Interviewer: A proline sits between an aspartate and a glycine in a loop of our target, the bacterial nucleotide exchange factor GrpE.

The target sequence is: MTSEQDDTNDQLERSLIDVAVESWRFARLFSRLVNKLDAGESTRYVNQLRYFQKKLEESLDASGLKLVNVEGQPYDPGMAASALNIGDFGPDDELLVDQMVEPIIMGPEGLRKQGTVMLRKVHA

The starting 68-residue minibinder is: NEEFQKAISKAYQKLQIKNGGKVSKEEEEAIIKRFGLKNLKELFKLIKEYKEKWLERLLKEYKKELNQ

Co-folded model of the target and the binder:
Amino acid sequence: MTSEQDDTNDQLERSLIDVAVESWRFARLFSRLVNKLDAGESTRYVNQLRYFQKKLEESLDASGLKLVNVEGQPYDPGMAASALNIGDFGPDDELLVDQMVEPIIMGPEGLRKQGTVMLRKVHA
Amino acid sequence: NEEFQKAISKAYQKLQIKNGGKVSKEEEEAIIKRFGLKNLKELFKLIKEYKEKWLERLLKEYKKELNQ
Repeated sequence: MTSEQDDTNDQLERSLIDVAVESWRFARLFSRLVNKLDAGESTRYVNQLRYFQKKLEESLDASGLKLVNVEGQPYDPGMAASALNIGDFGPDDELLVDQMVEPIIMGPEGLRKQGTVMLRKVHA
Repeated sequence: NEEFQKAISKAYQKLQIKNGGKVSKEEEEAIIKRFGLKNLKELFKLIKEYKEKWLERLLKEYKKELNQ
């Protein structure tokens, strides 16, 4: 339990977060492809995707990390996510999270990864 | 209090939206004056505190689901 062990654990946690973010991004891409298939063709792939997502979440939870999904929520000024398309809107537009591009990740001591989102107008 | 912090954070967010992400020094000073703040440091402290409360609410909801 030396400072070298603490530094190694911090680096391993950062690596876990990086793998989780990329795994999450791939799972969302895979989901879009599967949604283009006919229902009969897609059932096995949907089940495999759900299993993958479950295992990803379980592995992160075992390390004290939690993925937070804010899709469909109003764009709150306290939300731990930045918006890629913020320049498309006016200051008085009512905005919600249309798509999470990168997940929000919470750790036991607080925020470990700020998310990235695409916004849309509530009435667009 | 939280409602004050939320109002400040919302005003800052509206300027971010207006400017495509950035808030000018002049706009920051206007918020400081509007809300009676001491300086820029207090402005960002209150914004940070509201973000922390937003995250705390998510953690409480997670813990509530585990206890059910």

How does the binder meet that proline?

Designer: Binder Ser9, Lys10 and Gln13 on helix 1 and Tyr50 on helix 3 all touch it, at target Pro77. All structures and outcomes here are computed predictions, not measurements.

Interviewer: Would the K10Y+K14T variant be a stronger or a weaker candidate?

Designer: Weaker, by prediction. Binder Tyr10 adds a hydrogen bond to target Asp76, but Thr14 trades a salt bridge with target Asp92 for contact with Pro91. Binder Gln13 also loses its hydrogen bond to the target backbone, so the losses may outweigh the gain.

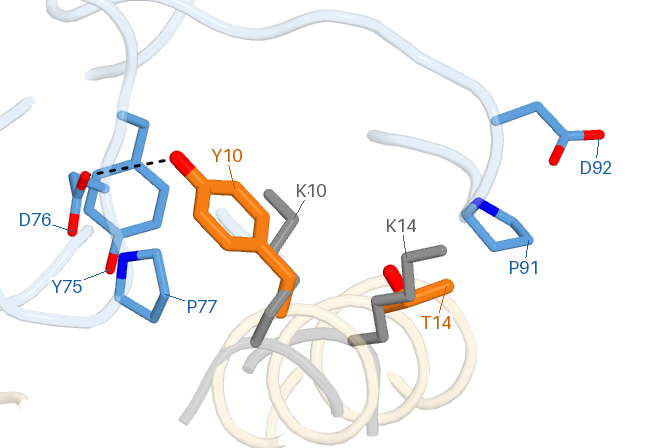
K10Y+K14T near target Asp76, Pro77, Pro91 and Asp92, with old side chains gray, new ones orange and target residues blue. In every panel, a dashed line is a polar contact in that particular model; the text follows the consensus of the predictions, so the two can differ.

Interviewer: Does Y50F+L58I strengthen or weaken the complex?

Designer: It greatly weakens the modelled complex, leaving no reliable pose. Phenylalanine lacks the hydroxyl with which binder Tyr50 bonds to target Asp76, though reshaping binder Leu58 against target Val68 could also contribute.

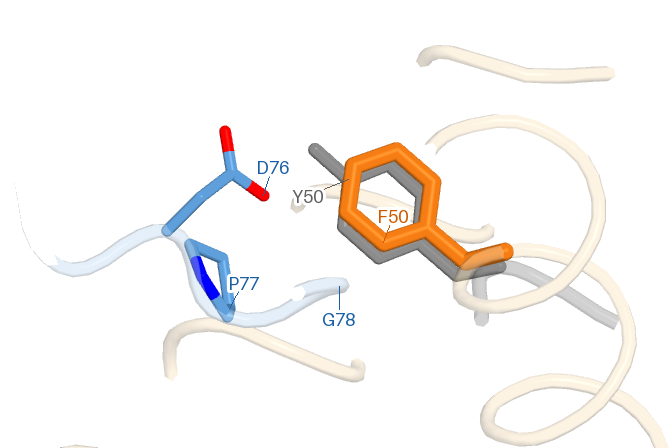
Y50F beside target Asp76, Pro77 and Gly78.

Interviewer: How would you sort K10L+Q13V: stronger binder, weaker binder or no change?

Designer: A weaker predicted binder, of uncertain placement. Both original residues touch target Pro77, and valine cannot reproduce the side-chain hydrogen bond from binder Gln13 to the backbone of target Tyr75.

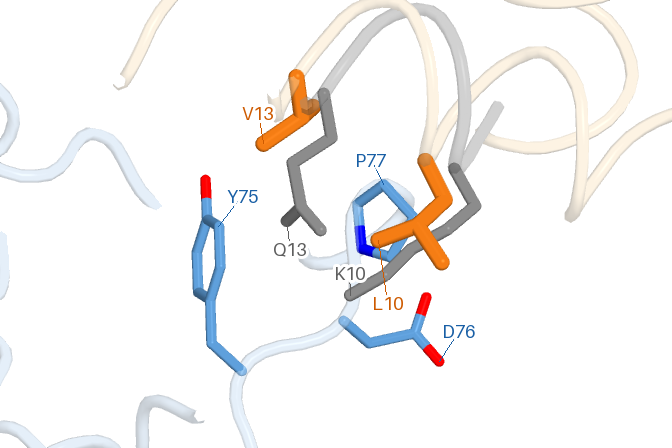
K10L+Q13V near target Tyr75, Asp76 and Pro77.

Interviewer: Would Q13S+Y62G bind more or less strongly?

Designer: Much less, in the prediction, and its pose is unresolved. Serine may be too short to reach target Tyr75, while glycine removes the binder ring lying against target Lys66 and may loosen helix 3.

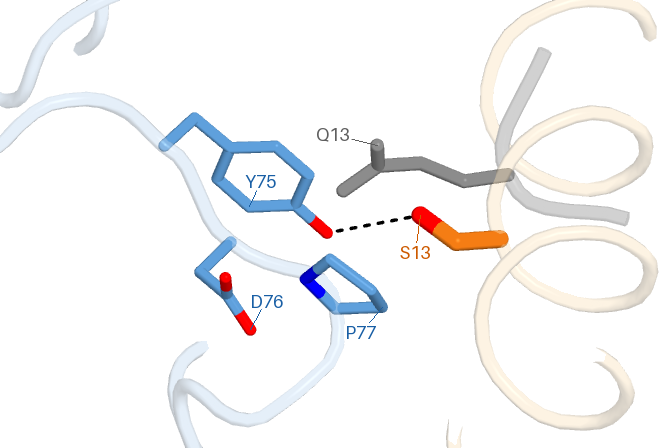
Q13S beside target Tyr75, Asp76 and Pro77.

Interviewer: Does I17F+Y50A strengthen the complex or weaken it?

Designer: It is predicted to weaken it sharply, with no dependable pose. Binder Ile17 fits among target Ile86, Phe89 and Pro91, where phenylalanine might crowd, and alanine strips the binder's Tyr50 ring from the target's Pro77 loop.

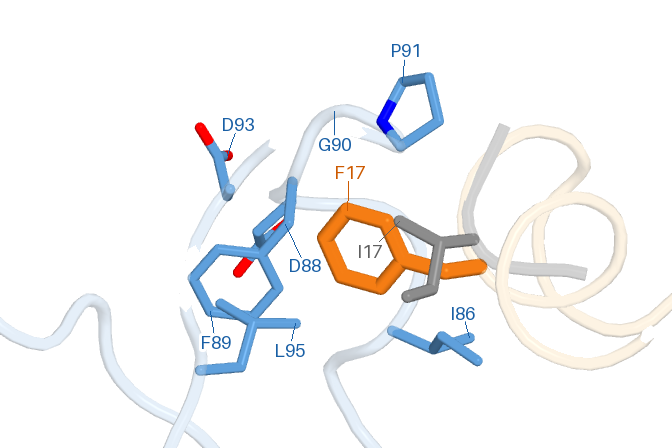
I17F laid onto the parent's pose, near target Ile86, Phe89, Pro91 and Leu95.

Interviewer: Is K10W+W54A stronger, weaker or unchanged?

Designer: Far weaker, as computed. Binder Trp54 spans target Val70, Asp76 and Gly78 through Ala80, a surface alanine cannot cover. What the new tryptophan does is unclear without a trustworthy pose.

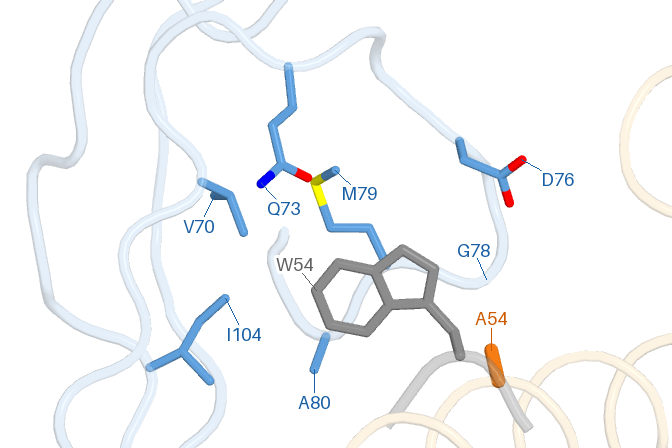
W54A near target Val70, Gly78, Met79 and Ala80.

Interviewer: Would L55K+Y62E be a stronger or a weaker candidate?

Designer: Neither; predicted binding seems equivalent, although the pose differs. Binder position 55 leaves target Met106 and Leu111 to hydrogen-bond with Gln73 and touch Pro74, while binder position 62 loses target Lys66. The starting design remains the parent sequence.

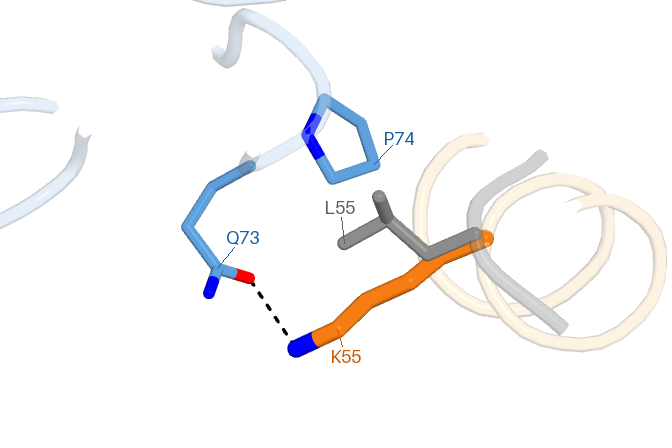
L55K near target Gln73 and Pro74, with the old binder laid onto the new pose.

Interviewer: Does Q13M+W54L tighten or loosen the complex?

Designer: It loosens the modelled complex greatly, and no clear pose emerges. Both replacements are hydrophobic, but probably supply neither glutamine's bond to target Tyr75 nor tryptophan's broad face.

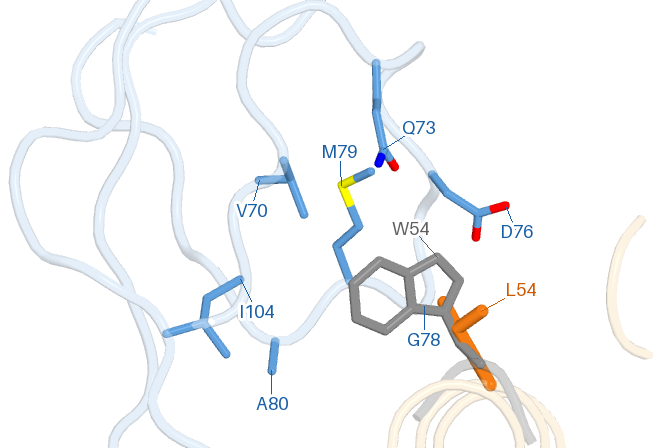
W54L near target Val70, Gly78, Met79 and Ala80.

Interviewer: Where does K51N+L55Y fall: stronger, weaker or no change?

Designer: Far weaker, by prediction. In the parent sequence, Lys51 touches target Gly78, and Leu55 meets target Met106 and Leu111. The variant cannot be placed reliably, so the cause stays open.

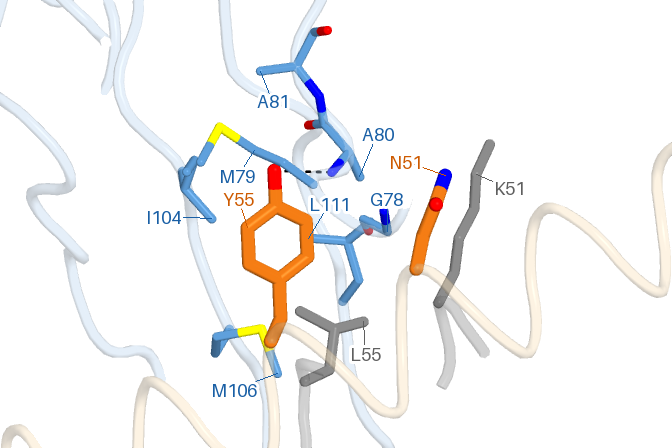
K51N+L55Y near target Gly78, Met106 and Leu111.

Interviewer: Would Q13L+L55F make a stronger or a weaker candidate?

Designer: Weaker, the prediction suggests. Binder Leu13 still touches target Tyr75 and Pro77, but without the hydrogen bond. Binder Phe55 meets target Ala80 instead of Met106 and Leu111. Either change could be responsible.

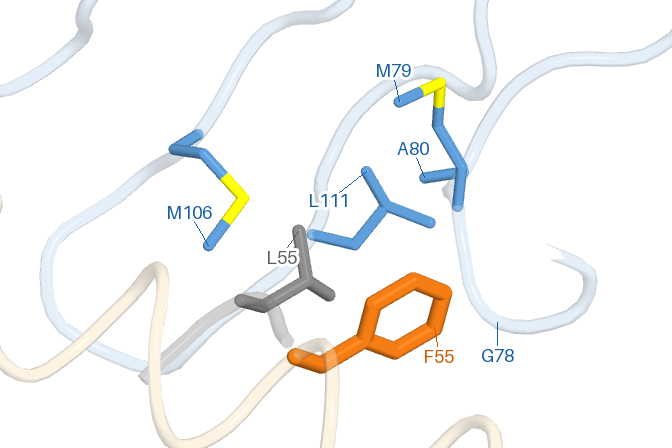
L55F near target Ala80, Met106 and Leu111.

Interviewer: Does K14Q+Y50F strengthen or weaken binding?

Designer: It weakens predicted binding and leaves the pose in doubt. The binder gives up the charge paired with target Asp92 and the hydroxyl bonded to target Asp76, plausibly leaving those acids less well matched.

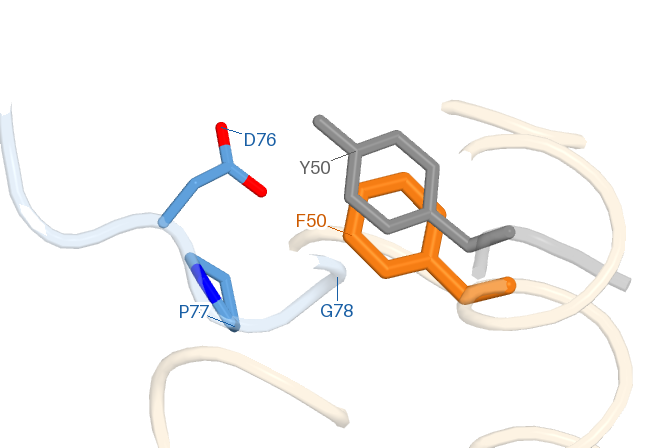
Y50F beside target Asp76, Pro77 and Gly78.

Interviewer: Sort L59M+L66F for me: stronger, weaker or no change?

Designer: A stronger predicted binder, and the new parent sequence. Binder position 59 shifts from target Met106 to Pro108, and binder Phe66 reaches target Asp61, where leucine had no steady partner. Flexible methionine and a larger ring may extend packing along the end of helix 3.

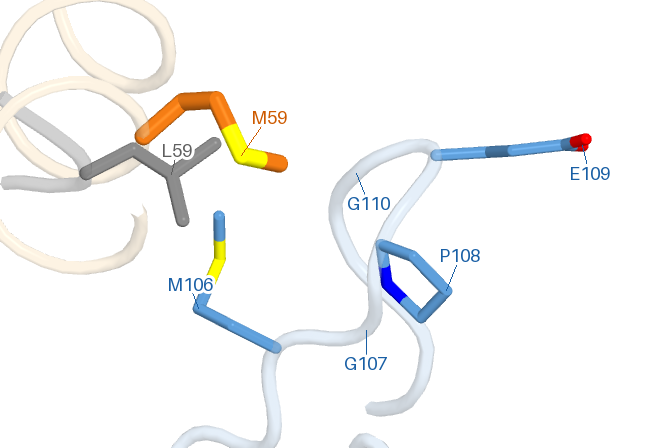
L59M near target Met106, Gly107 and Pro108.

Interviewer: Would Y50F+L55E be stronger or weaker than that parent sequence?

Designer: Far weaker, as modelled. Binder Phe50 keeps target Pro77 and Gly78 but loses Asp76, and the hydrogen bond from binder Gln13 goes too. Binder Glu55 still touches target Leu111, probably an unfavorable neighbor for a carboxylate.

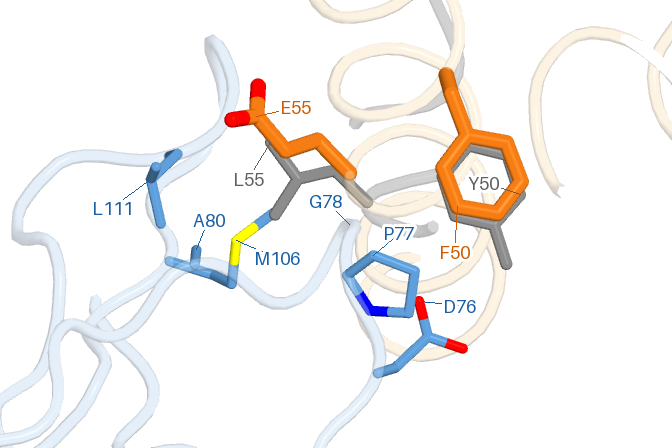
Y50F+L55E near target Asp76, Pro77 and Leu111.

Interviewer: Does L55Y+E65Q strengthen or weaken the complex?

Designer: It weakens the predicted complex. Binder Tyr55 gains a hydrogen bond to the backbone of target Gly110, but the salt bridge from binder Glu65 to target Lys66 disappears, and binder Tyr62 leaves target Pro108. The new bond apparently fails to compensate.

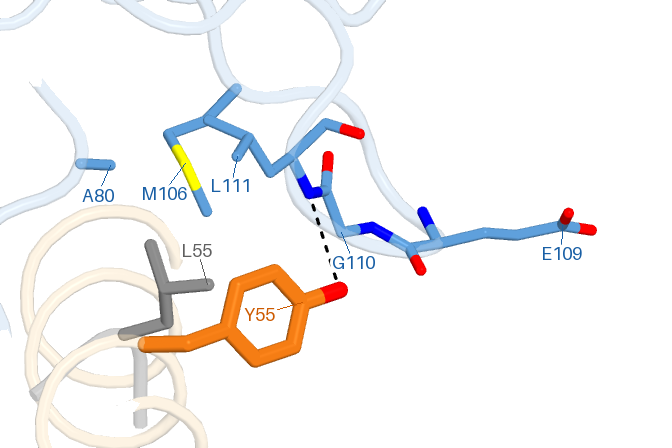
L55Y near target Met106, Gly110 and Leu111.

Interviewer: Is L55Q+L58V a stronger binder, a weaker one or no different?

Designer: Stronger, by prediction, so it becomes the parent sequence. Binder position 55 moves from target Leu111 to Met106, while the smaller Val58 keeps target Val68 and releases Met106. Other contacts along helix 3 are lost, so the contacts do not readily explain the gain.

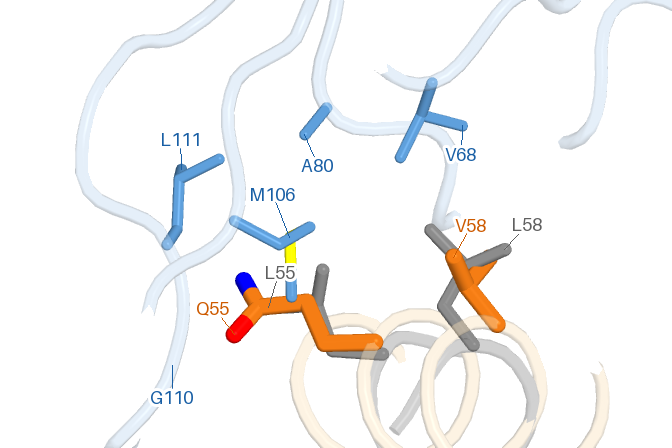
L55Q+L58V near target Val68, Met106 and Leu111.

Interviewer: Would K22N+Y62D bind more or less strongly?

Designer: Much less, as computed, with no settled pose. Binder Lys22 lies in a loop without a steady partner, whereas Tyr62 rests against target Lys66. Aspartate offers a complementary charge, but perhaps too little packing surface.

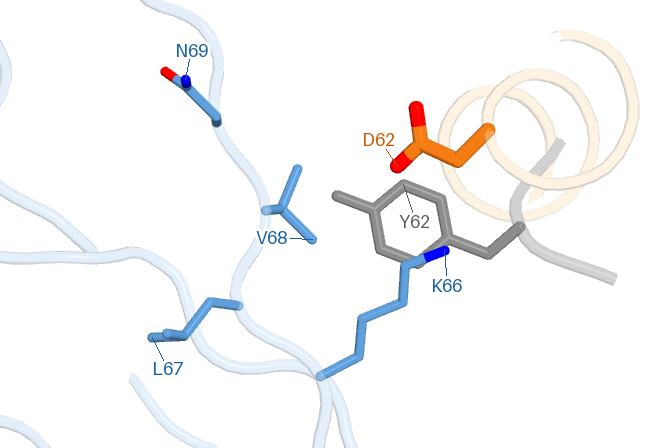
Y62D near target Lys66 and Val68.

Interviewer: Does Q5L+K41E strengthen or weaken the complex?

Designer: It is predicted to do neither, and the parent sequence stays. These binder positions, on helices 1 and 3, make no lasting target contact before or after substitution.

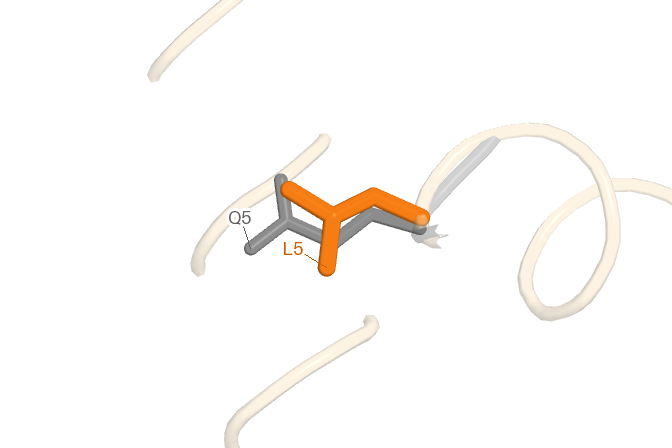
Q5L, with no target residue close enough to draw.

Interviewer: Where does S9M+G20N belong: stronger, weaker or unchanged?

Designer: Far weaker in predicted binding. Binder Gly20, in a loop, only grazes target Ile86 and Gly87, while asparagine hydrogen-bonds to the latter's backbone. Binder Met9 keeps target Pro77, but Lys10 loses it, and binder Tyr50 stops packing against target Asp76. The loop may need glycine's flexibility, though the contacts leave this unsettled.

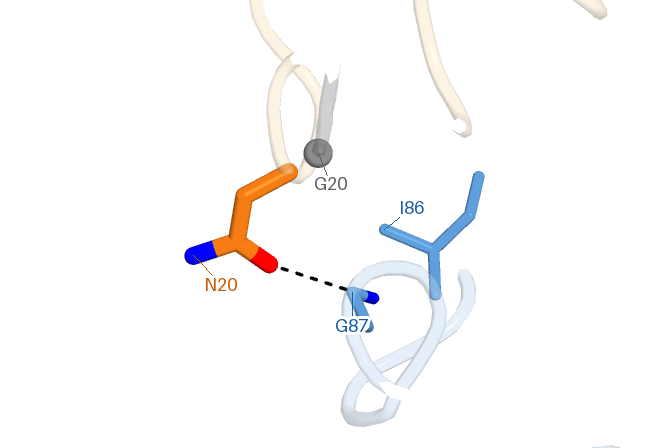
G20N beside target Ile86 and Gly87.

Interviewer: Would K14M+Q55K be a stronger or a weaker candidate?

Designer: Much weaker, the prediction says. Binder Met14 retains target Pro91, and Lys55 adds target Leu111. Yet binder Gln13 loses its hydrogen bond, and Lys10 and Ile17 lose their target proline contacts. Helix 1 may sit less well, despite a new salt bridge from binder Arg57 to target Asp76.

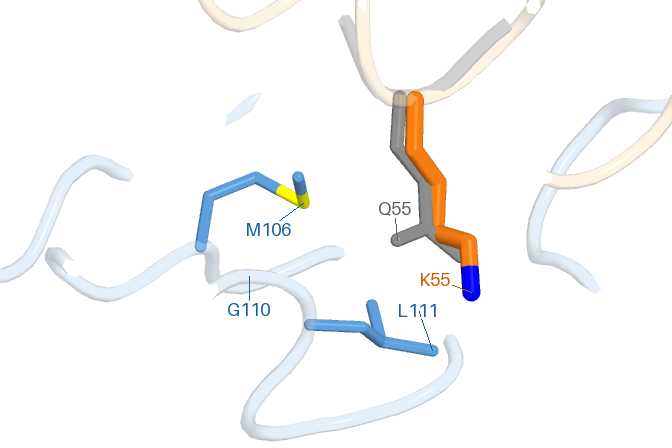
Q55K near target Met106, Gly110 and Leu111.

Interviewer: Which design is best overall?

Designer: The one carrying L55Q+L58V+L59M+L66F, predicted to bind far better than the start, with a confidently modelled interface. In it, Met59 rests on target Met106, and Phe66 has no steady contact.

Its sequence is: NEEFQKAISKAYQKLQIKNGGKVSKEEEEAIIKRFGLKNLKELFKLIKEYKEKWQERVMKEYKKEFNQ

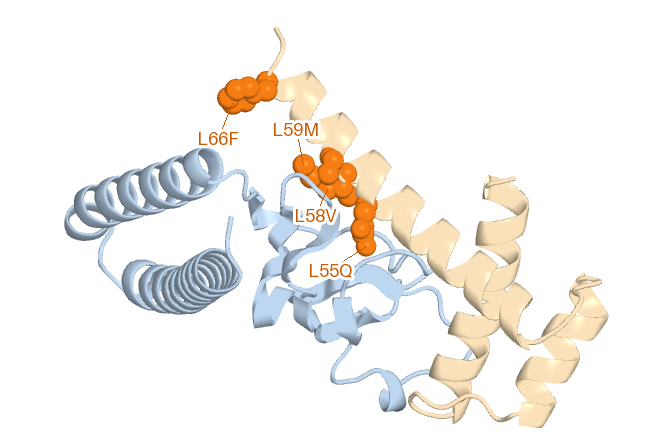
The final complex, with target pale blue, binder pale orange and the side chains of L55Q+L58V+L59M+L66F as orange spheres.

Interviewer: What does this target want from a binder?

Designer: The substitutions come in pairs, so individual roles are inferred. Around the target's Pro77 loop, the predictions favor a binder with glutamine at 13 to bond to the backbone, tyrosine at 50 to offer target Asp76 a hydroxyl, and a broad tryptophan at 54. Binder Ile17 supplies a branched hydrophobic side chain for target Ile86 and Phe89.

Farther along the binder, they favor Gln55 with compact Val58, Met59 with Phe66, and an aromatic ring at 62 against target Lys66. They disfavor variants that shrink binder Trp54, remove the hydrogen-bonding groups at 13 or 50, or put an aromatic ring at 55, even when new contacts appear elsewhere.